The target was the DUF5063 domain-containing protein of Asticcacaulis excentricus.

Target sequence: MVSIADDISLAGKAFMAFVMSPDRVAQASTDKIEALIRHLDWLAMAMHDTEPDSFDPAEYPEPALPKFETIYQAVQSGFSELRPYTFIILDAQSGVSKKPWEQDPWDDLTDIYRDLFDGIWRMEHTSRSDGLFELSLSYRSHWCAHLRALQAYLQTLTVA

Starting minibinder sequence: MVKIKAKKYRIRPAFGLTEDELQAILQLFLSHMDRVVGLELEPDPDADPDDPYYIVLIIYPEE

Computed backbone of the complex, before any changes:
């Protein structure tokens, strides 16, 4: 049986290769956006199927993350048809909307990419337990929000 | 008795997320961990003000 950690690593590497490939620059928008949606869906499922039950207390070095601007410029070129979008965040206590938020879809992709790089690097170069724990931590605190907002935006592009 | 230790992680919070909301999210996540007994957050004083980070302390008993 394929481990849960192996599935998120496969999904993450596939996403990272997809969004960074120069082939995206000339790819037809309909096919490209549908493929991106499928990658994000796979990531979300893999993360929600991943429930670390262990914690590695050892101290490890941190990865050298790719520069934000390097990833940002590449995804902006590859997905030039995307646009900034507005989405609503709800206050968990009241259920009333917080202020509307203007999102940058290339920032979403870049943030997801860099967090995936971090967690996968740790799974490969420190310990699988530490990397999976760290990736789960960053998912819940940071890149899940980018993923869900981006999914909602992308879905509006497929309605027609 | 049981000694308590902490392991640090540095995280970039989702924008629009308050410190209290971040604490609640992480407490729920950690509620499934056998070895974890606590969580502390503090803003990372070394972070760029335009790109804030938190230091997350995962508190666990030394075995």
């Amino acid at each position: 049986m394929v481990s849960i950690a192996d599935d998120i690593s496969l999904a993450g590497k596939a996403f990272m290769a997809f969004v960074m490939s120069p082939d995206r620059v000339a790819q037809a928008s309909t096919d490209k956006i549908e493929a991106l949606i499928r990658h994000l869906d796979w990531l979300a499922m893999a993360m929600h199927d991943t429930e670390p039950d262990s914690f590695d207390p050892a101290e490890y070095p941190e990865p050298a993350l790719p520069k934000f601007e390097t990833i940002y410029q590449a995804v902006q070129s590859g997905f030039s048809e995307l646009r900034p979008y507005t989405f609503i965040i709800l206050d968990a206590q009241s259920g009333v909307s917080k202020k509307p938020w203007e999102q940058d879809p290339w920032d979403d992709l870049t943030d997801i990419y860099r967090d995936l790089f971090d967690g996968i690097w740790r799974m490969e170069h420190t310990s699988r337990s530490d990397g999976l724990f760290e990736l789960s931590l960053s998912y819940r605190s940071h890149w899940c929000a980018h993923l869900r907002a981006l999914q909602a935006y992308l879905q509006t592009l497929t309605v027609a | 008795m049981v000694k308590i230790k902490a392991k640090k992680y540095r995280i970039r919070p989702a924008f629009g997320l308050t410190e209290d909301e971040l604490q609640a999210i992480l407490q729920l996540f950690l509620s499934h961990m056998d070895r974890v007994v606590g969580l502390e957050l503090e803003p990372d004083p070394d972070a760029d003000p335009d790109d804030p980070y938190y230091i997350v302390l995962i508190i666990y008993p030394e075995e």

Every structure and binding outcome described here was predicted by computation rather than measured.

The first design had histidine in place of Phe15, proline in place of His32 and asparagine in place of Met33, all in binder loops. Phe15 had lain against target Phe87, Trp101, Gln103 and His146, His32 had grazed target Glu51, and Met33 had covered target Pro52, Ser54 and Phe133. Compared with the start, its predicted binding was far worse. The binder shifted, His15 kept only target Trp101, and the other two residues made no lasting contact. Lost nonpolar packing was a likely cause.

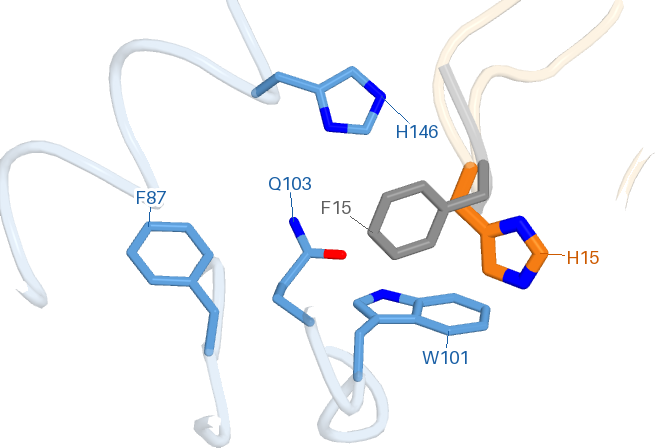
Histidine in place of binder Phe15, with the old side chain gray, the new one orange, and target Phe87, Trp101, Gln103 and His146 blue. Only one of the repeated predictions is pictured each time, with dashes for its possible hydrogen bonds; some don't hold up in repeat predictions, and the text doesn't count them.

Also built on the start, the next design had serine in place of Ala6, proline in place of Phe15 and proline in place of Arg35. Ala6 had made no steady contact, Phe15 had met the target's aromatic patch around Trp101, and Arg35 had touched target Pro57. Given these mutations, binding was expected to improve, and all three were carried forward. Pro15 rested on target Trp101 and His146, Pro35 reached target Phe55, and Ser6 remained free. Proline restricts the backbone and may have steadied the loops, though no mutation could be credited alone.

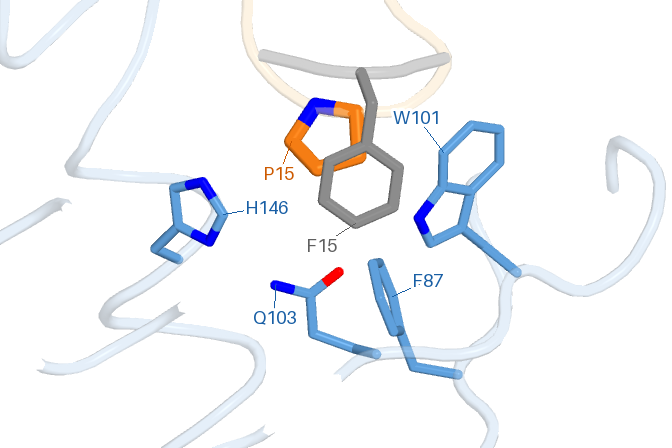
Proline in place of binder Phe15, beside target Phe87, Trp101, Gln103 and His146.

Valine in place of Ile11 came with aspartate in place of Gly16, leucine in place of Phe29 and glutamine in place of Leu30. Ile11 had touched target Leu137, and the Gly16 backbone had hydrogen-bonded to target Lys98. From the binder's helix, Phe29 had spanned target Pro52, Phe133, Ser136, Leu137 and Arg140, while Leu30 had met target Phe133. In the model, this design performed far worse than the best design so far. Val11 and Asp16 preserved the old contacts, but Leu29 missed target Arg140 and Gln30 disengaged, suggesting a poorer seat for the helix.

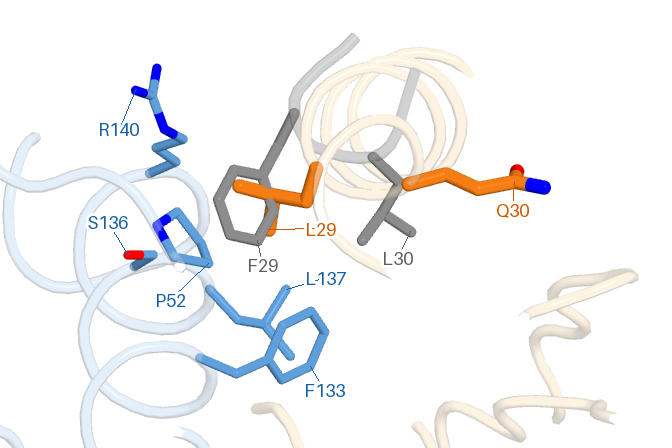
Leucine in place of binder Phe29 and glutamine in place of Leu30, beside target Phe133, Leu137 and Arg140.

Another design had alanine in place of Ile11, glycine in place of Leu17, phenylalanine in place of Met33 and asparagine in place of Asp34. Ile11 had rested on target Leu137 and Met33 on target Pro52, Ser54 and Phe133; the others had only brushed the surface. The predicted effect on binding was negative. Phe33 kept methionine's partners, but Ala11 scarcely reached the target, Gly17 lost touch, and binder Gly16 lost its hydrogen bond. Thinner packing and a looser loop were plausible causes.

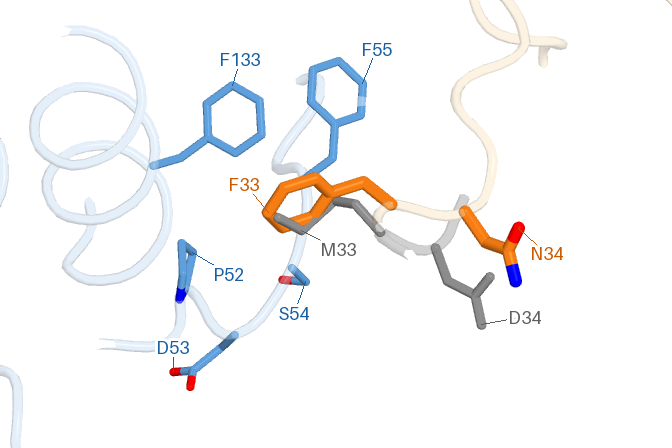
Phenylalanine in place of binder Met33 and asparagine in place of Asp34, beside target Pro52, Ser54, Phe55 and Phe133.

Phenylalanine in place of each of Tyr9, Arg12 and Tyr60 was combined with leucine in place of Ile11. Tyr9, on the binder's first strand, had hydrogen-bonded to target Asp130 and contacted target Phe55, Phe133, Glu134 and Leu137, sharing the last with Ile11. Arg12 had formed a salt bridge with target Asp111, and Tyr60 had covered target Phe55 and Pro57. Against the best design so far, modelled binding was judged worse. Phe9 and Phe60 retained their packing, and Leu11 moved to target Ser138 and Ser141. Both the hydrogen bond and the salt bridge vanished, and the missing charge at position 12 may have been the greater cost.

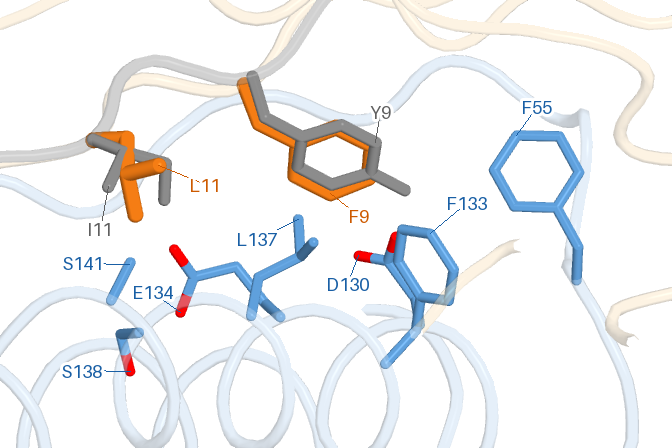
Phenylalanine in place of binder Tyr9 and leucine in place of Ile11, beside target Asp130, Phe133, Leu137 and Ser141.

Alanine was then put in place of Gly16, Ile25 and Phe29. Gly16 had bonded to target Lys98, Ile25 had leaned on target Arg140, and Phe29 had covered the patch around target Phe133. With these mutations, the model expected diminished binding. Ala16 kept the backbone bond, but Ala25 lost contact and Ala29 reached only target Arg140. Methyl groups were probably too small to fill the space under the helix.

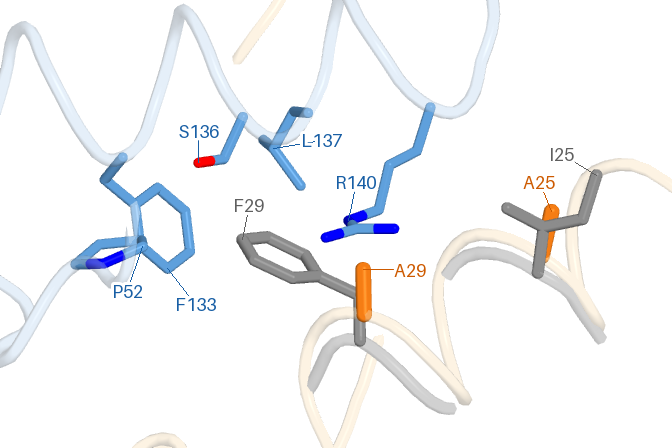
Alanine in place of binder Phe29 and Ile25, beside target Pro52, Phe133, Leu137 and Arg140.

The next design had alanine in place of Ser6, tyrosine in place of Ile11 and tryptophan in place of Pro15. Ser6 had been free, Ile11 had touched target Leu137, and Pro15 had met target Trp101 and His146. It was predicted to perform far worse than the best design so far. Yet Tyr11 hydrogen-bonded to target Glu134, and Trp15 added target Gln103, Ala145 and Ala149 to proline's partners. These richer contacts did not explain the result.

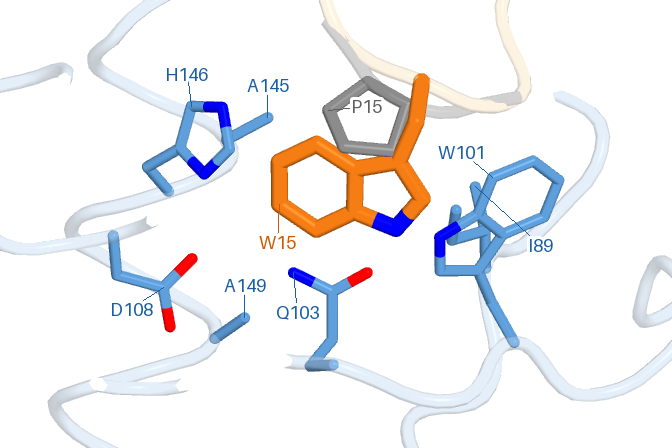
Tryptophan in place of binder Pro15, beside target Trp101, Gln103, Ala145, His146 and Ala149.

Alanine in place of Ser6 recurred with glutamate in place of Arg12, phenylalanine in place of Pro15 and lysine in place of Tyr60. Arg12 had paired with target Asp111, Pro15 had met target Trp101 and His146, and Tyr60 had covered target Phe55 and Pro57. The computed effect on binding was strongly negative. Phe15 spread widely over the aromatic patch, but Glu12 brought a negative charge near target Asp111, and Lys60 found no stable partner. Repulsion and the lost ring at position 60 probably both contributed.

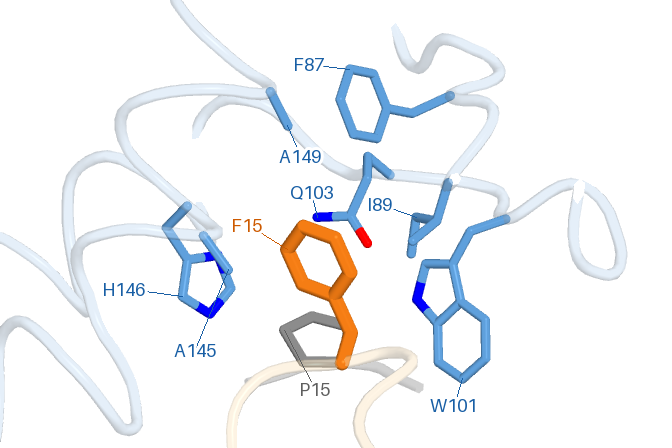
Phenylalanine in place of binder Pro15, beside target Phe87, Ile89, Trp101 and His146.

Lysine in place of both Tyr9 and Arg12 came with arginine in place of Gln23 and glutamate in place of Pro61. Tyr9 had bonded to target Asp130 and packed around target Phe133, Arg12 had engaged target Asp111 and His142, and the others had lain outside the interface. Set against the best design so far, predicted binding was better, and all four mutations were kept. Lys9 still touched target Phe133 and formed a salt bridge with target Glu134, despite the like charge of target Arg122 nearby. Lys12 retained arginine's partners, while Arg23 and Glu61 stayed clear. The new salt bridge may have outweighed tyrosine's lost contacts, but it was not tested alone.

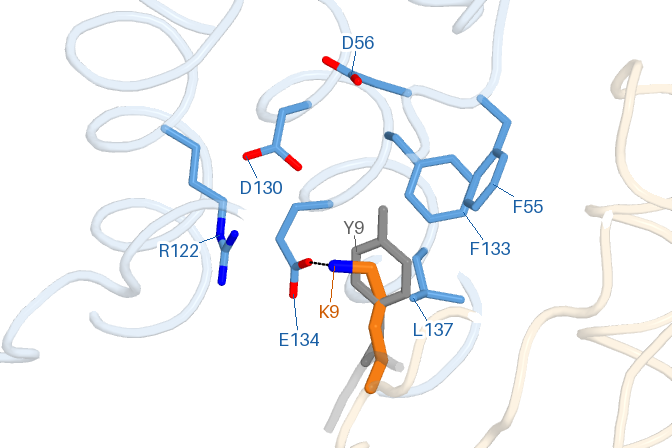
Lysine in place of binder Tyr9, beside target Arg122, Asp130, Phe133 and Glu134.

On that background came glutamine in place of Pro15, asparagine in place of Leu30 and isoleucine in place of Tyr60. Pro15 had touched target Trp101 and His146, Leu30 had met target Phe133, and Tyr60 had covered target Phe55 and Pro57. Given these mutations, greatly diminished binding was expected. Gln15 kept only target Trp101, Asn30 and Ile60 disengaged, and the binder shifted, with its Lys7 losing several contacts. The original residues seemed to help hold the binder in position.

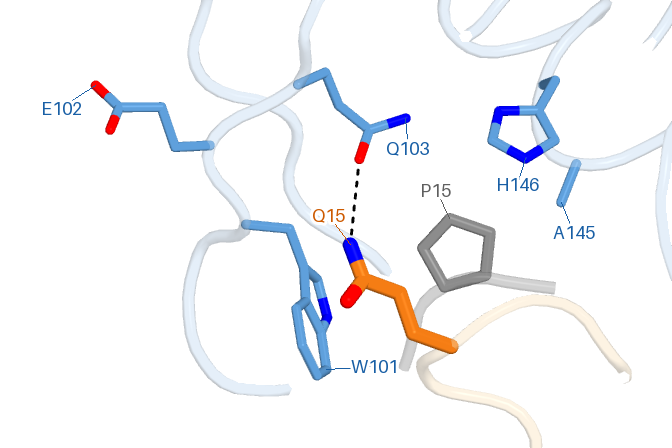
Glutamine in place of binder Pro15, beside target Trp101, Gln103 and His146.

Another design had arginine in place of Lys12 and aspartate in place of both Gly16 and Met33. Lys12 had paired with target Asp111, Gly16 had bonded to target Lys98, and Met33 had nestled among target Pro52, Phe55 and Phe133. Its modelled performance fell far below that of the best design so far. Arg12 and Asp16 kept those interactions, while Asp33 hydrogen-bonded to the backbone of target Phe55 but left target Pro52 and Phe133. Asp16 also met target Ile89 and Trp101, so the cost may have come from stripping water from carboxylates beside nonpolar groups.

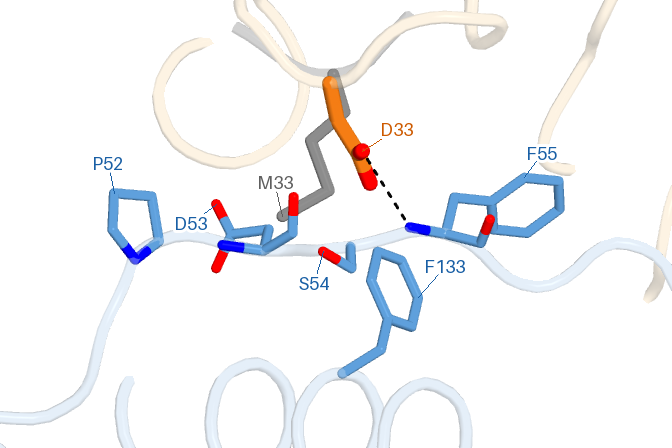
Aspartate in place of binder Met33, beside target Pro52, Ser54, Phe55 and Phe133.

Methionine in place of Lys7 accompanied isoleucine in place of Pro13 and valine in place of Pro15. Lys7 had lain along target Phe55 and Pro57, hydrogen-bonded to the target backbone at Asp56 and Ala58, and paired with target Asp130. Pro13 had grazed the surface, and Pro15 had met target Trp101 and His146. The effect on predicted binding was negative. Met7 kept the packing without the polar bonds, Ile13 remained peripheral, and Val15 missed target His146. Losing lysine's charged tip probably contributed.

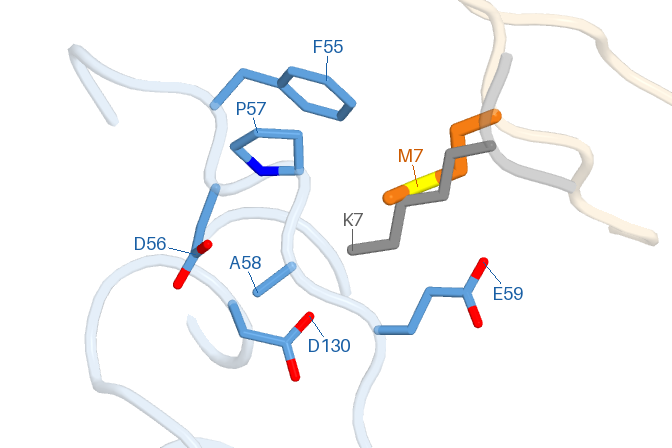
Methionine in place of binder Lys7, beside target Phe55, Asp56, Pro57, Ala58 and Asp130.

Next came arginine in place of Lys7, glutamine in place of Phe29 and asparagine in place of Asp34. Lys7 had linked the target's Phe55 loop to its Asp130, Phe29 had covered the patch around target Phe133, and Asp34 had brushed target Phe55. Computed binding was judged worse than for the best design so far. Arg7 kept the backbone bonds but lost the salt bridge, and Gln29 hydrogen-bonded to target Ser136 but left target Pro52, Phe133 and Arg140. A new backbone bond from Asn34 to target Phe55 apparently did not compensate.

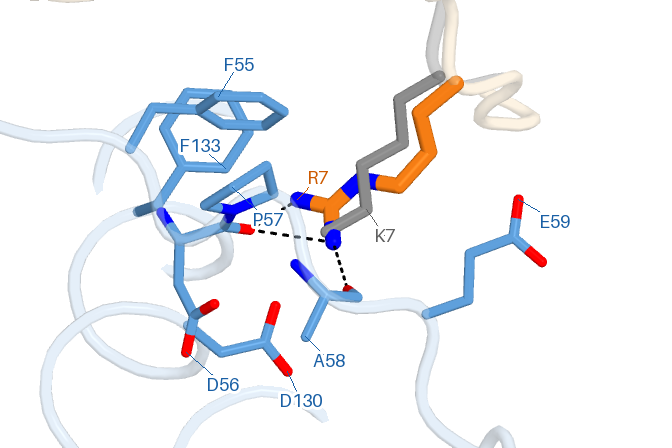
Arginine in place of binder Lys7, beside target Phe55, Asp56, Ala58 and Asp130.

A further design had leucine in place of Pro13, valine in place of Ala14, isoleucine in place of Pro15 and phenylalanine in place of Ile58. Pro13 had skimmed target Ser141 and His142, Ala14 had bonded backbone to backbone with that serine, Pro15 had met target Trp101 and His146, and Ile58 had touched target Phe55 and Phe133. The model expected much weaker binding. It could not place the binder reliably, so no contacts were available to explain why.

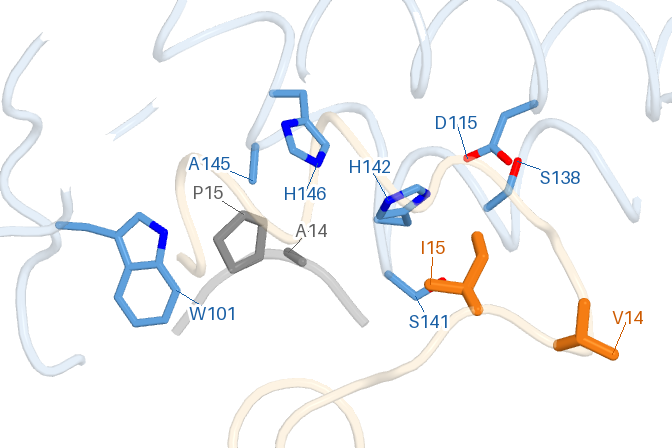
Isoleucine in place of binder Pro15 and valine in place of Ala14, laid onto the earlier design's pose beside target Trp101, Ser141, His142 and His146.

Aspartate in place of Gly16 was joined by serine in place of Ile25, proline in place of Phe29 and methionine in place of Leu30. Gly16 had bonded to target Lys98, and the three helix residues had covered the target from Phe133 to Arg140. This design was predicted to fare far worse than the best design so far. Asp16 kept its bond, Ser25 made a backbone hydrogen bond to target Arg140, and Pro29 touched only that arginine. Although Met30 took over much of phenylalanine's surface, losing the ring and putting proline in a helix were likely costly.

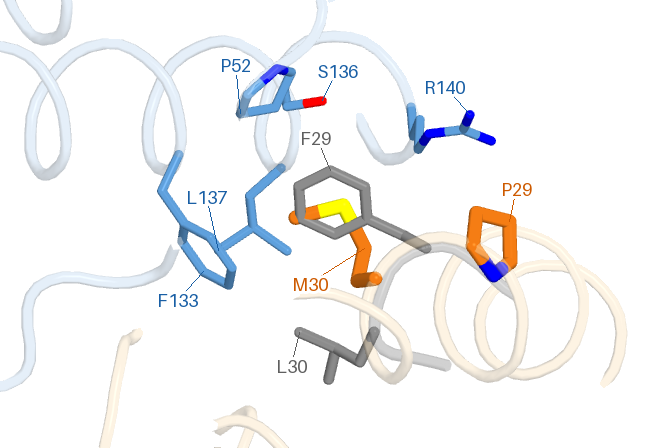
Proline in place of binder Phe29 and methionine in place of Leu30, beside target Phe133, Ser136, Leu137 and Arg140.

Tyrosine in place of Lys7 came with arginine in place of Leu22 and isoleucine in place of Leu30. Lys7 had held the target's Phe55 loop and Asp130, Leu22 had touched target Ser141, and Leu30 had met target Phe133. The modelled effect on binding was strongly negative. Tyr7 hydrogen-bonded to target Asp130 but left the loop, and Ile30 lost contact. Arg22 bonded to the backbone of target Ser141, while binder Ala14 lost its bond there. The new bonds seemed poor substitutes for the old.

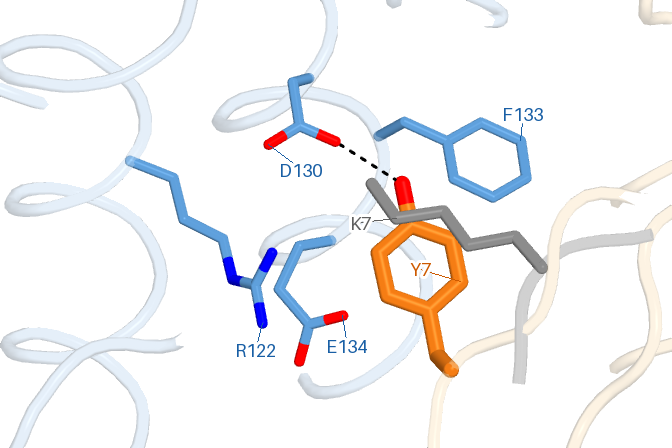
Tyrosine in place of binder Lys7, with the old binder laid onto the new pose beside target Arg122, Asp130, Phe133 and Glu134.

The best design overall had serine in place of Ala6, lysine in place of Tyr9 and Arg12, proline in place of Phe15 and Arg35, arginine in place of Gln23 and glutamate in place of Pro61. It was predicted to bind better than the start, through a confidently modelled interface.

Final sequence: MVKIKSKKKRIKPAPGLTEDELRAILQLFLSHMDPVVGLELEPDPDADPDDPYYIVLIIYEEE

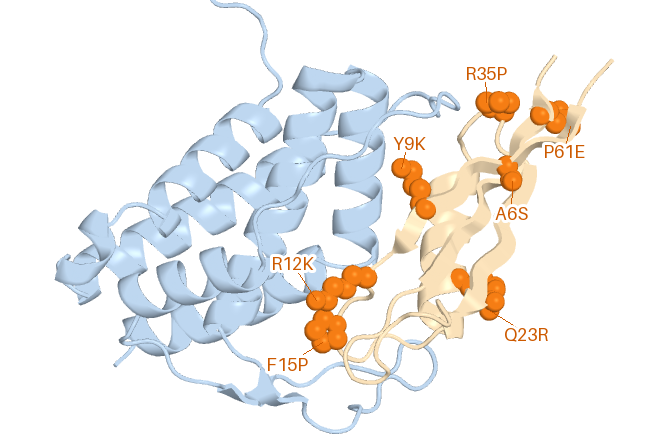
The final complex, with the target pale blue, the binder pale orange and side chains that differ from the start as orange spheres.

The predictions favored a nonpolar binder face over target Pro52, Phe55, Pro57, Phe133 and Leu137. The binder supplied it with aromatic rings at positions 29 and 60 and with Ile11, Leu30, Met33, Val36 and Ile58, while its Leu22 and Ile25 covered target Ser141 and Arg140. Around that face, the predictions favored lysine at binder position 7 for target Asp130 and the nearby loop backbone, lysine at 9 for target Glu134, and a positive charge at 12 for target Asp111. They also favored a compact binder loop of Ala14, Pro15 and Gly16, which made backbone bonds to target Ser141 and Lys98 and rested on target Trp101 and His146.

Designs were predicted to suffer when they made the nonpolar face smaller or more polar, placed acids at binder positions 12, 16 or 33, or replaced binder Lys7 or Pro15, even when a larger side chain touched more of the target. Because the mutations always came in groups, each of these preferences remained an inference.